# Shaping a minibinder against SoFic

The starting design is a 79-residue minibinder that rests its first and fourth helices against the adenosine monophosphate-protein transferase SoFic, on a patch built from helices and loops.

Target sequence: MHEKIYKAFHQDISIDDYKELDELKKKFEGMKPFNEYEKDGLKSYDDAFLVRFTYESNAIEGSTLSLGDTELVLEGEFTPNNNQRLREIFSARGCADGCAYIEKELENDRKFTEDFIKDIHERTTLDCQPRIRGTYRIAPVYIQGSLTESVDPIQIRELIPTLLYAYENSDAHPIAKVAAFHAMFENIHPFQDGNGRTGRLILNYMLEKEGYPPIALKHDAKQDYKKSLEEWQVRGNPKMFLDVVKNYVLDELQERIRIITVTRETMKVLNMDLKYENSEKPMELDDDLEI

Starting binder: VSRKLRQFMEALLNDGLGVIDEEDYDELAEMSDEDAIIEIYRKAKKIDSDDAYLARQYLRMLMEGEGKSTDVLDEIDRE

Computed backbone of the complex, before any changes:
């Protein structure tokens, strides 16, 4: 397992594999800073993203809540009518609490540590018994729908620090590092329950810490997601999962760029000068957008 | 009791755990939400199961959503 973790952070990645992503990230960064109307559009998108991420992440784990029902749960308006629904409410609330927690810790520039992984798990697993929340498993577990074997419980306390060290000391592309961490974290499977949900929260924390948008892996592509992890974990083939992460990040960057572009075009059509709105230093438009 | 709590009480009647029965439902339905939550919480505390635990946590969430202190529920957990 130590050898597998080490190799995961030394993938042979060509410059061309990330060219489009790097160009889009550079474009998005070049559009900053954002004015209040652009921030409004991004805030609206981020609010919708929270609901979508909560829905998709829990649906991957077998939740039957619809997107609309997930929104009602997060608003406090959904009433459970059986025990399955009750568990699903707490799973959705836990996902949202986990998202809020990682956003707060990004603002605090929290160092990514073993304790932070446990804290994320504790915050997100509201549907689980207190005795398993924020603590590594003592028993063997089986990764459902996968040929991947989880590690012996005794090894977790060595392997998680090894994984953190390998991530911290890798010079790989940020997307490759984040993908490798996720694939190896899910292979270790350190908790009794909630490994998938926790791993996806960690993936988004790491993406955002590297300056990328968060992603919401779709449950209707669950088999492709599971297959891409299995190919890496069992056969040492990282390409499928690397492409999954890259393509989801591309899509999130493209949509955020589109929101900014549409907002700027609307302001131009309506003769809204940034100086007109500003009692402070004027905000300048990006050179790529015509006034 | 409120519509929201009544709906949850109906779910508890049908769950097979025995948290409340029909006589309990009739008595609880005449209470304030706060009093009914406390009584259901005590009944659920006596049941050692994952589902009874989640029922207690949902009742706690309802109390908090009304801006009520959960200190009484904490005391029940310590009993």
């Amino acid at each position: 397992m130590h050898e597998k973790i080490y190799k995961a952070f030394h993938q042979d990645i060509s410059i061309d594999d990330y060219k489009e992503l790097d160009e889009l990230k550079k474009k998005f960064e070049g559009m900053k800073p954002f004015n209040e109307y652009e921030k409004d559009g991004l805030k609206s998108y981020d609010d919708a993203f929270l609901v979508r991420f909560t829905y998709e992440s829990n649906a991957i784990e077998g939740s039957t809540l619809s997107l609309g029902d997930t929104e009602l749960v997060l608003e406090g308006e959904f009433t459970p009518n059986n025990n399955q629904r009750l568990r699903e409410i707490f799973s959705a609330r836990g996902c949202a609490d986990g998202c809020a927690y990682i956003e707060k810790e990004l603002e605090n520039d929290r160092k990514f540590t073993e304790d932070f992984i446990k804290d994320i798990h504790e915050r997100t697993t509201l549907d689980c018994q207190p005795r398993i929340r924020g603590t590594y498993r003592i028993a063997p577990v089986y990764i459902q729908g996968s040929l991947t074997e989880s590690v012996d419980p005794i090894q977790i306390r060595e392997l998680i620090p090894t994984l953190l060290y390998a991530y911290e000391n890798s010079d790989a592309h940020p997307i490759a590092k984040v993908a490798a961490f996720h694939a190896m974290f899910e292979n270790i499977h350190p908790f009794q329950d909630g490994n998938g949900r926790t791993g996806r929260l960690i993936l988004n924390y790491m993406l955002e810490k590297e300056g990328y948008p968060p992603i919401a892996l779709k449950h209707d592509a669950k088999q492709d997601y599971k297959k891409s992890l299995e190919e890496w974990q069992v056969r040492g083939n990282p390409k499928m999962f690397l492409d999954v992460v890259k393509n989801y990040v591309l899509d999130e960057l493209q949509e955020r760029i589109r929101i900014i572009t549409v907002t700027r075009e609307t302001m131009k059509v309506l003769n809204m000068d940034l100086k007109y709105e500003n009692s402070e230093k004027p905000m300048e438009l990006d050179d790529d957008l015509e006034i | 009791v409120s519509r929201k709590l009544r709906q949850f009480m109906e779910a508890l009647l049908n769950d097979g755990l025995g948290v409340i029965d029909e006589e309990d439902y009739d008595e609880l339905a005449e209470m304030s939400d706060e009093d009914a939550i406390i009584e259901i919480y005590r009944k659920a505390k006596k049941i050692d199961s994952d589902d009874a635990y989640l029922a207690r946590q949902y009742l706690r969430m309802l109390m908090e959503g009304e801006g009520k202190s959960t200190d009484v529920l904490d005391e029940i957990d310590r009993e």

On binder helix 1, K4 hydrogen-bonds to the backbone of target G76, F8 lies against target P80 and L86, and A11 touches target N81. On helix 4, L54, Q57 and Y58 gather around the target's hydrophobic L86 and F90. Binder D51 reaches target N83 and R87, while binder D50 and Y53 meet the target around Q129.

Every structure and outcome here reflects a computer model's view of the interface, with nothing measured in a lab. Each round makes its changes to the best design so far, called the template.

## Round 1: D51G+L54E

In what direction, if any, would D51G+L54E move predicted binding? Sharply downward, so the starting design remains the template.

Binder D51 has a hydrogen bond to target N83 and a salt bridge with R87, while binder L54 nestles against target L86, R87 and D127. The variant cannot be placed reliably, leaving no new contacts to read. Glycine may loosen the helix, and glutamate may be unwelcome beside a leucine and an aspartate, but their effects cannot be separated.

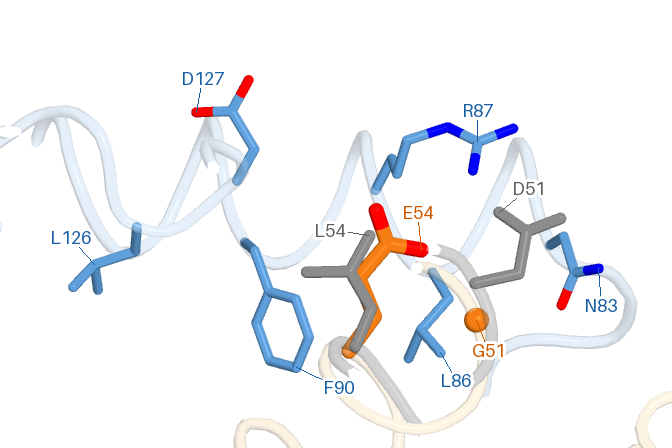
Binder changes L54E and D51G, with old side chains in gray, new ones in orange, and target residues including N83, L86, R87 and D127 in blue. Here and below, any dashes link polar atoms that lie close in one sampled model; the text goes by what most predictions agree on, which may be fewer bonds.

## Round 2: F8E+L54M

Would F8E+L54M leave the design binding any differently from the template? Yes, it is predicted to bind more weakly, and the pair is dropped.

Both original binder residues touch target L86, and again the variant has no trustworthy placement. Glutamate brings charge to a hydrophobic contact, while methionine is more flexible than leucine and may fit less snugly. Either could be responsible.

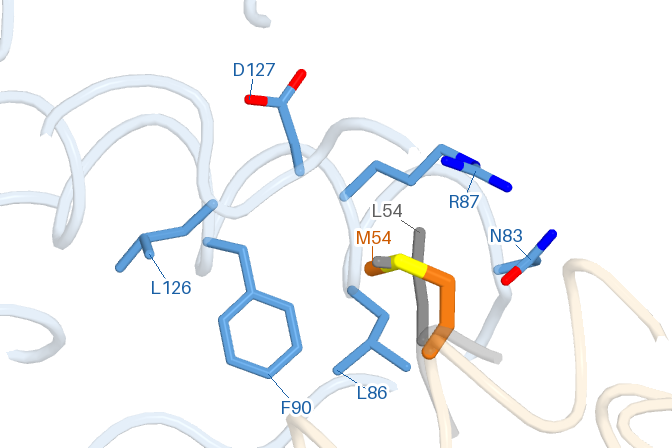
Binder change L54M near target L86, R87, F90 and D127.

## Round 3: Y53M+Y58V

Is Y53M+Y58V something I'd regret ordering? Probably, since predicted binding gets worse. Both tyrosines stay.

Binder Y53 leans on target Q129 and P130, and binder Y58 spans target P80, L86 and F90. Aromatic rings often sit well against proline, so losing them may cost useful surface contact. With two changes and an uncertain pose, that remains a guess.

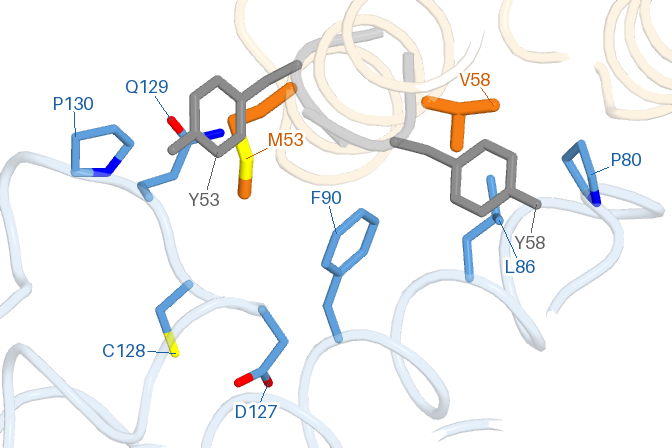
Binder changes Y58V and Y53M with target P80, L86, F90, Q129 and P130.

## Round 4: A11F+A55L

Hypothetically, would A11F+A55L make this a worse binder or a better one? Better, according to the prediction, and the pair enters the template.

Where binder A11 touches only target N81, F11 extends along N81, N82 and N83. Binder L55, like the alanine before it, only grazes target L86. The ring's wider reach is a plausible explanation, though neither change is tested alone. The gain comes even as binder F8 loses target L86 and binder D51 loses its hydrogen bond to target N83.

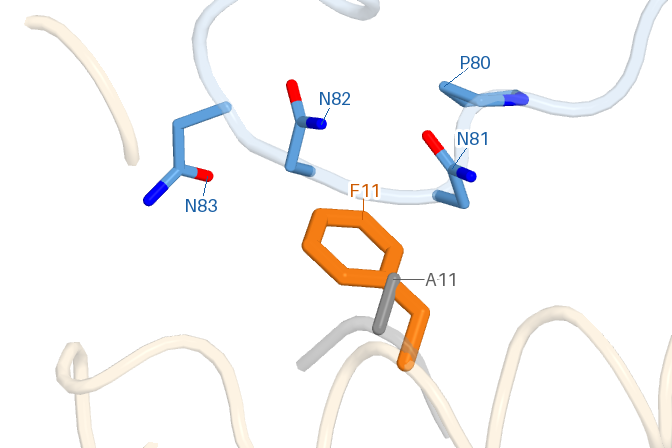
Binder change A11F beside target P80, N81, N82 and N83.

## Round 5: Q57D

I need a binder at least as good as the template. Does Q57D clear that bar? No, its predicted binding falls short, and Q57 stays.

Both the old and new side chains rest against target F90, so the contacts alone don't explain the loss. Perhaps a short, charged aspartate suits that aromatic surface less well than neutral glutamine.

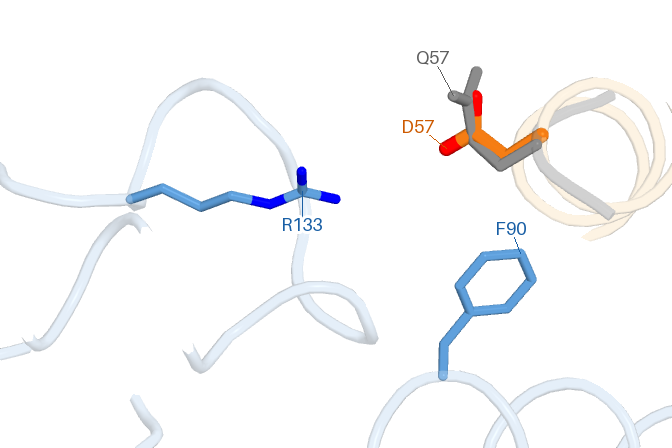
Binder change Q57D with target F90 and R133.

## Round 6: D50L

Is binding enhanced by D50L? Yes, the prediction improves, and L50 is carried forward.

Leucine keeps the aspartate's contact with target Q129 but gives up the hydrogen bond. Elsewhere, binder M61 gains contact with target F90, and binder K4 loses its bond to the target's G76 backbone. Removing a negative charge near target D127 may help, as may leucine's greater liking for helices. Hydrogen bonds alone would be a poor guide here.

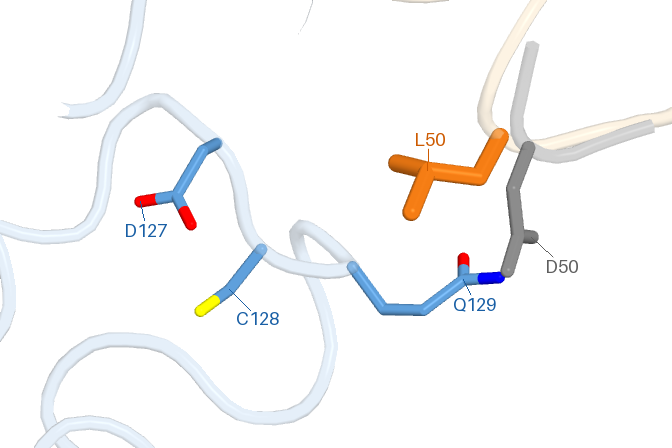
Binder change D50L beside target D127, C128 and Q129.

## Round 7: F11Q+D51W

Which way, if at all, would F11Q+D51W move computed binding? A long way down, so neither change is kept.

The binder shifts on the target. Its Q11 leaves the target's N81–N83 stretch and hydrogen-bonds to the Q84 backbone. Its W51 exchanges the aspartate's target partners, N83 and R87, for contact with F90 and a hydrogen bond to the L126 backbone. Binder M61 also loses target F90. Bulky tryptophan may not fit the original arrangement, although losing the F11 ring could matter too.

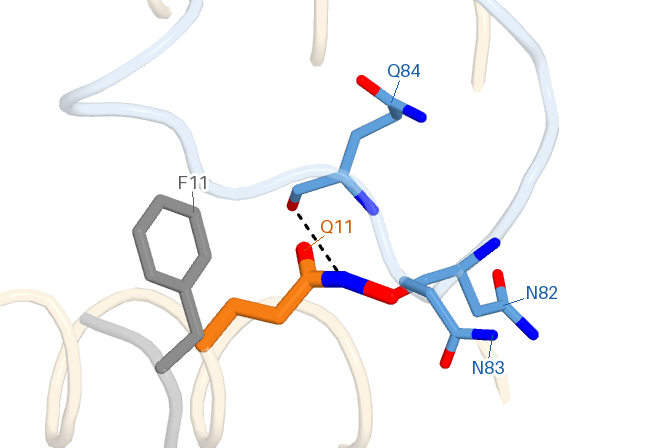
Binder change F11Q near target N82, N83 and Q84, with the old binder laid onto the new pose.

## Round 8: D51E

Would D51E bind any differently from the template? Essentially no differently, as modelled, so D51 stays.

The longer glutamate still touches target N83 but loses the salt bridge to R87, while binder L17 picks up a contact with target N83. Either the salt bridge contributes little or the new contact makes up for it.

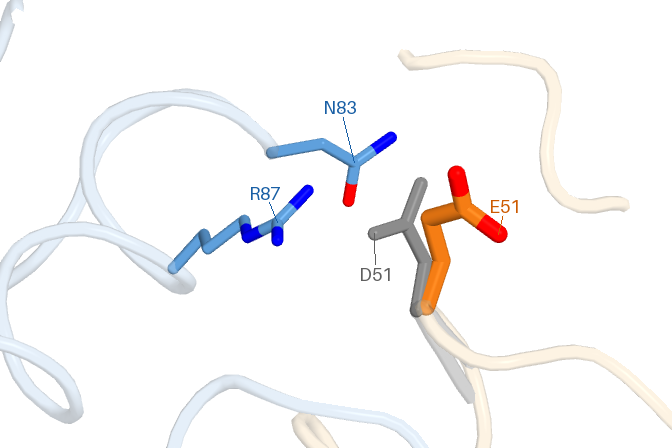
Binder change D51E with target N83 and R87.

## Round 9: L54R

Would I regret ordering L54R? Very likely, because predicted binding is much worse. The template keeps its leucine.

Binder L54 now sits among target L86, R87, F90 and D127. Arginine still lies against L86, R87 and F90, and hydrogen-bonds to the D127 backbone, but it brings its positive charge close to that of R87. Repulsion, plus the cost of holding a charge against hydrophobic neighbours, probably outweighs the new bond.

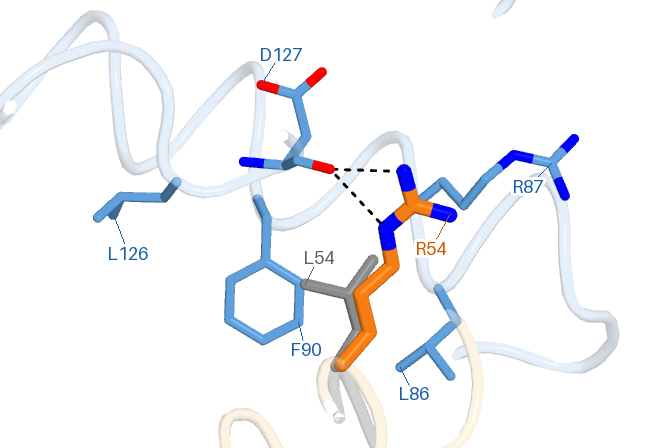
Binder change L54R among target L86, R87, F90 and D127.

## Round 10: Y58I

Would Y58I make binding worse or better? Far worse, in the prediction, and it is set aside.

Isoleucine keeps the tyrosine's contacts with target L86 and F90 but trades P80 for F78, while binder F11 picks up target P80. That modest reshuffle hardly accounts for so large a drop. A side chain branched close to the backbone may be both less comfortable in a helix and a poor substitute for a broad ring.

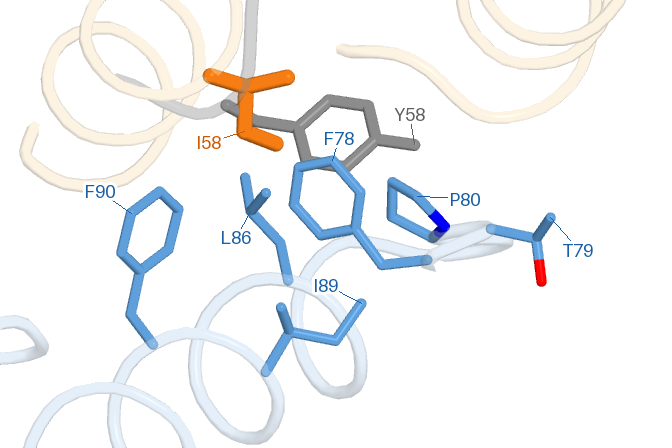
Binder change Y58I with target F78, P80, L86 and F90.

## Round 11: Y58L

Does Y58L at least match the template? No, its expected binding falls short, so Y58 remains.

Leucine touches the same target residues as tyrosine, P80, L86 and F90, and binder F11 again gains target P80. The loss is milder than with isoleucine. Since leucine is both hydrophobic and at home in helices, the remaining shortfall suggests that tyrosine's size or flat shape matters.

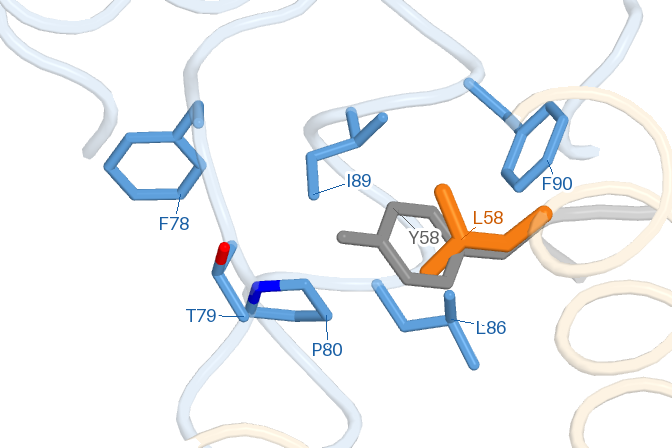
Binder change Y58L near target P80, L86 and F90.

## Round 12: F8Q+F11T

Does F8Q+F11T enhance binding? No, predicted binding is diminished, and the template is unchanged.

Binder F8 rests on target T79 and P80, which glutamine only brushes. Binder T11 keeps target N81 but falls out of reach of N82 and N83. Both changes thin out helix 1's hold on the target, and either or both could explain the decline.

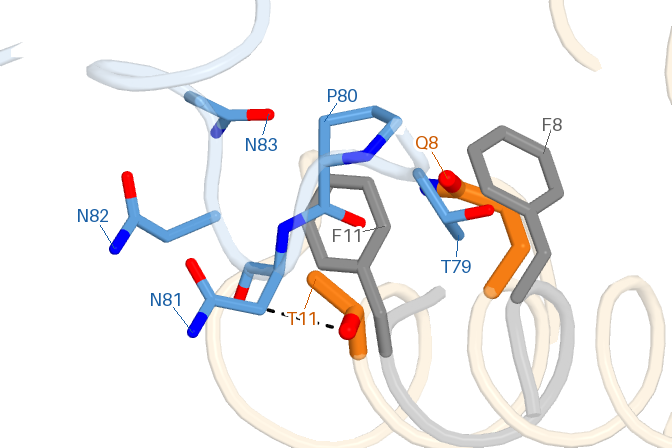
Binder changes F11T and F8Q along target T79 through N83.

## Round 13: F11Y+L55Q

In what direction, if any, would F11Y+L55Q move predicted binding? Strongly upward, making this the new template.

Binder Y11 keeps phenylalanine's contacts with target N81, N82 and N83, reaches L86, and adds a hydrogen bond to N83. Binder Q55 settles against target L86, which leucine only skimmed, and binder K4 regains its bond to the target's G76 backbone. A ring with a polar tip seems well suited to this asparagine-rich stretch, but the credit belongs to the pair.

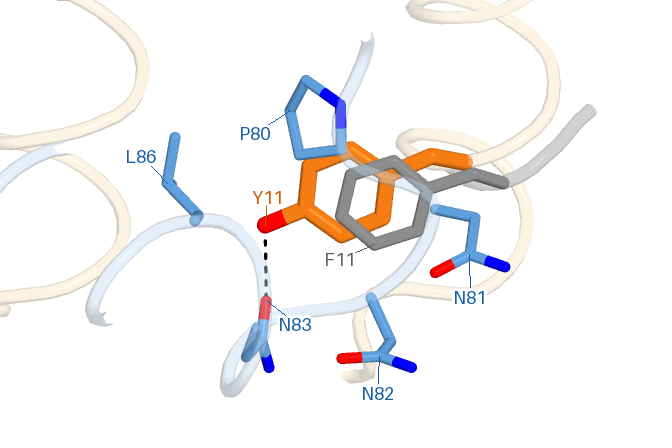
Binder change F11Y with target N81, N82, N83 and L86.

## Round 14: D15S

Would D15S leave binding any different from the template's? No, it is predicted to be about the same, and D15 is retained.

This binder loop residue hydrogen-bonds to target N83 through its own backbone, and serine does likewise, which probably explains the tolerance. Binder Y11 gains contact with target P80 and binder Y58 bonds to the target's F78 backbone, without evident benefit.

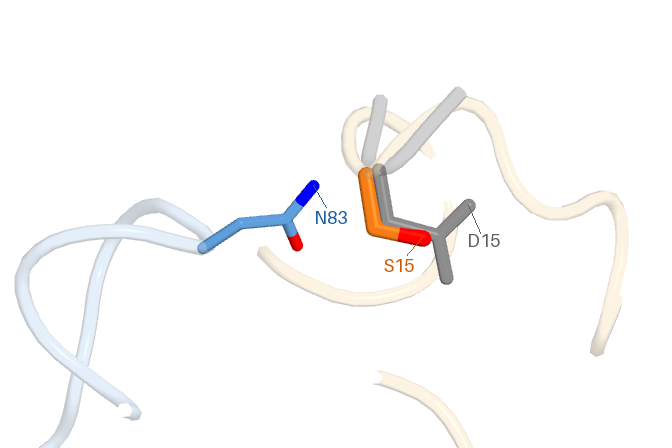
Binder change D15S beside target N83.

## What this target wants

The best design comes from round 13. It differs from the start by A11Y+D50L+A55Q, has a confidently modelled interface, and is predicted to bind far better.

Final binder: VSRKLRQFMEYLLNDGLGVIDEEDYDELAEMSDEDAIIEIYRKAKKIDSLDAYLQRQYLRMLMEGEGKSTDVLDEIDRE

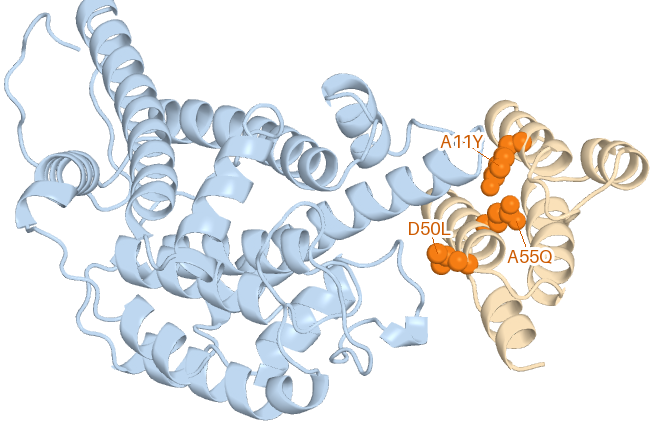
The final complex, with the target in pale blue, the binder in pale orange, and side chains that differ from the start as orange spheres.

The predictions favor a hydrophobic centre on binder helix 4, with leucine at 54 against target L86, R87 and F90, and tyrosine at 58 across target P80, L86 and F90. Uncharged binder residues surround them: Q55 meets target L86, Q57 meets target F90, and M61 meets target F90 and R93. Beside target Q129, leucine is preferred to aspartate at binder position 50.

On helix 1, they favor aromatic rings, with binder F8 on target P80 and binder Y11 along target N81–N83, though this evidence all comes from paired changes. There is some freedom at binder position 51, which accepts either acidic residue, and at 15, which accepts serine.

The predictions argue against charge at binder position 54, aspartate at 57, and smaller aliphatic side chains at 58. Glycine or tryptophan at 51, and nonaromatic polar residues at 8 and 11, appear only in losing pairs and are best treated with caution.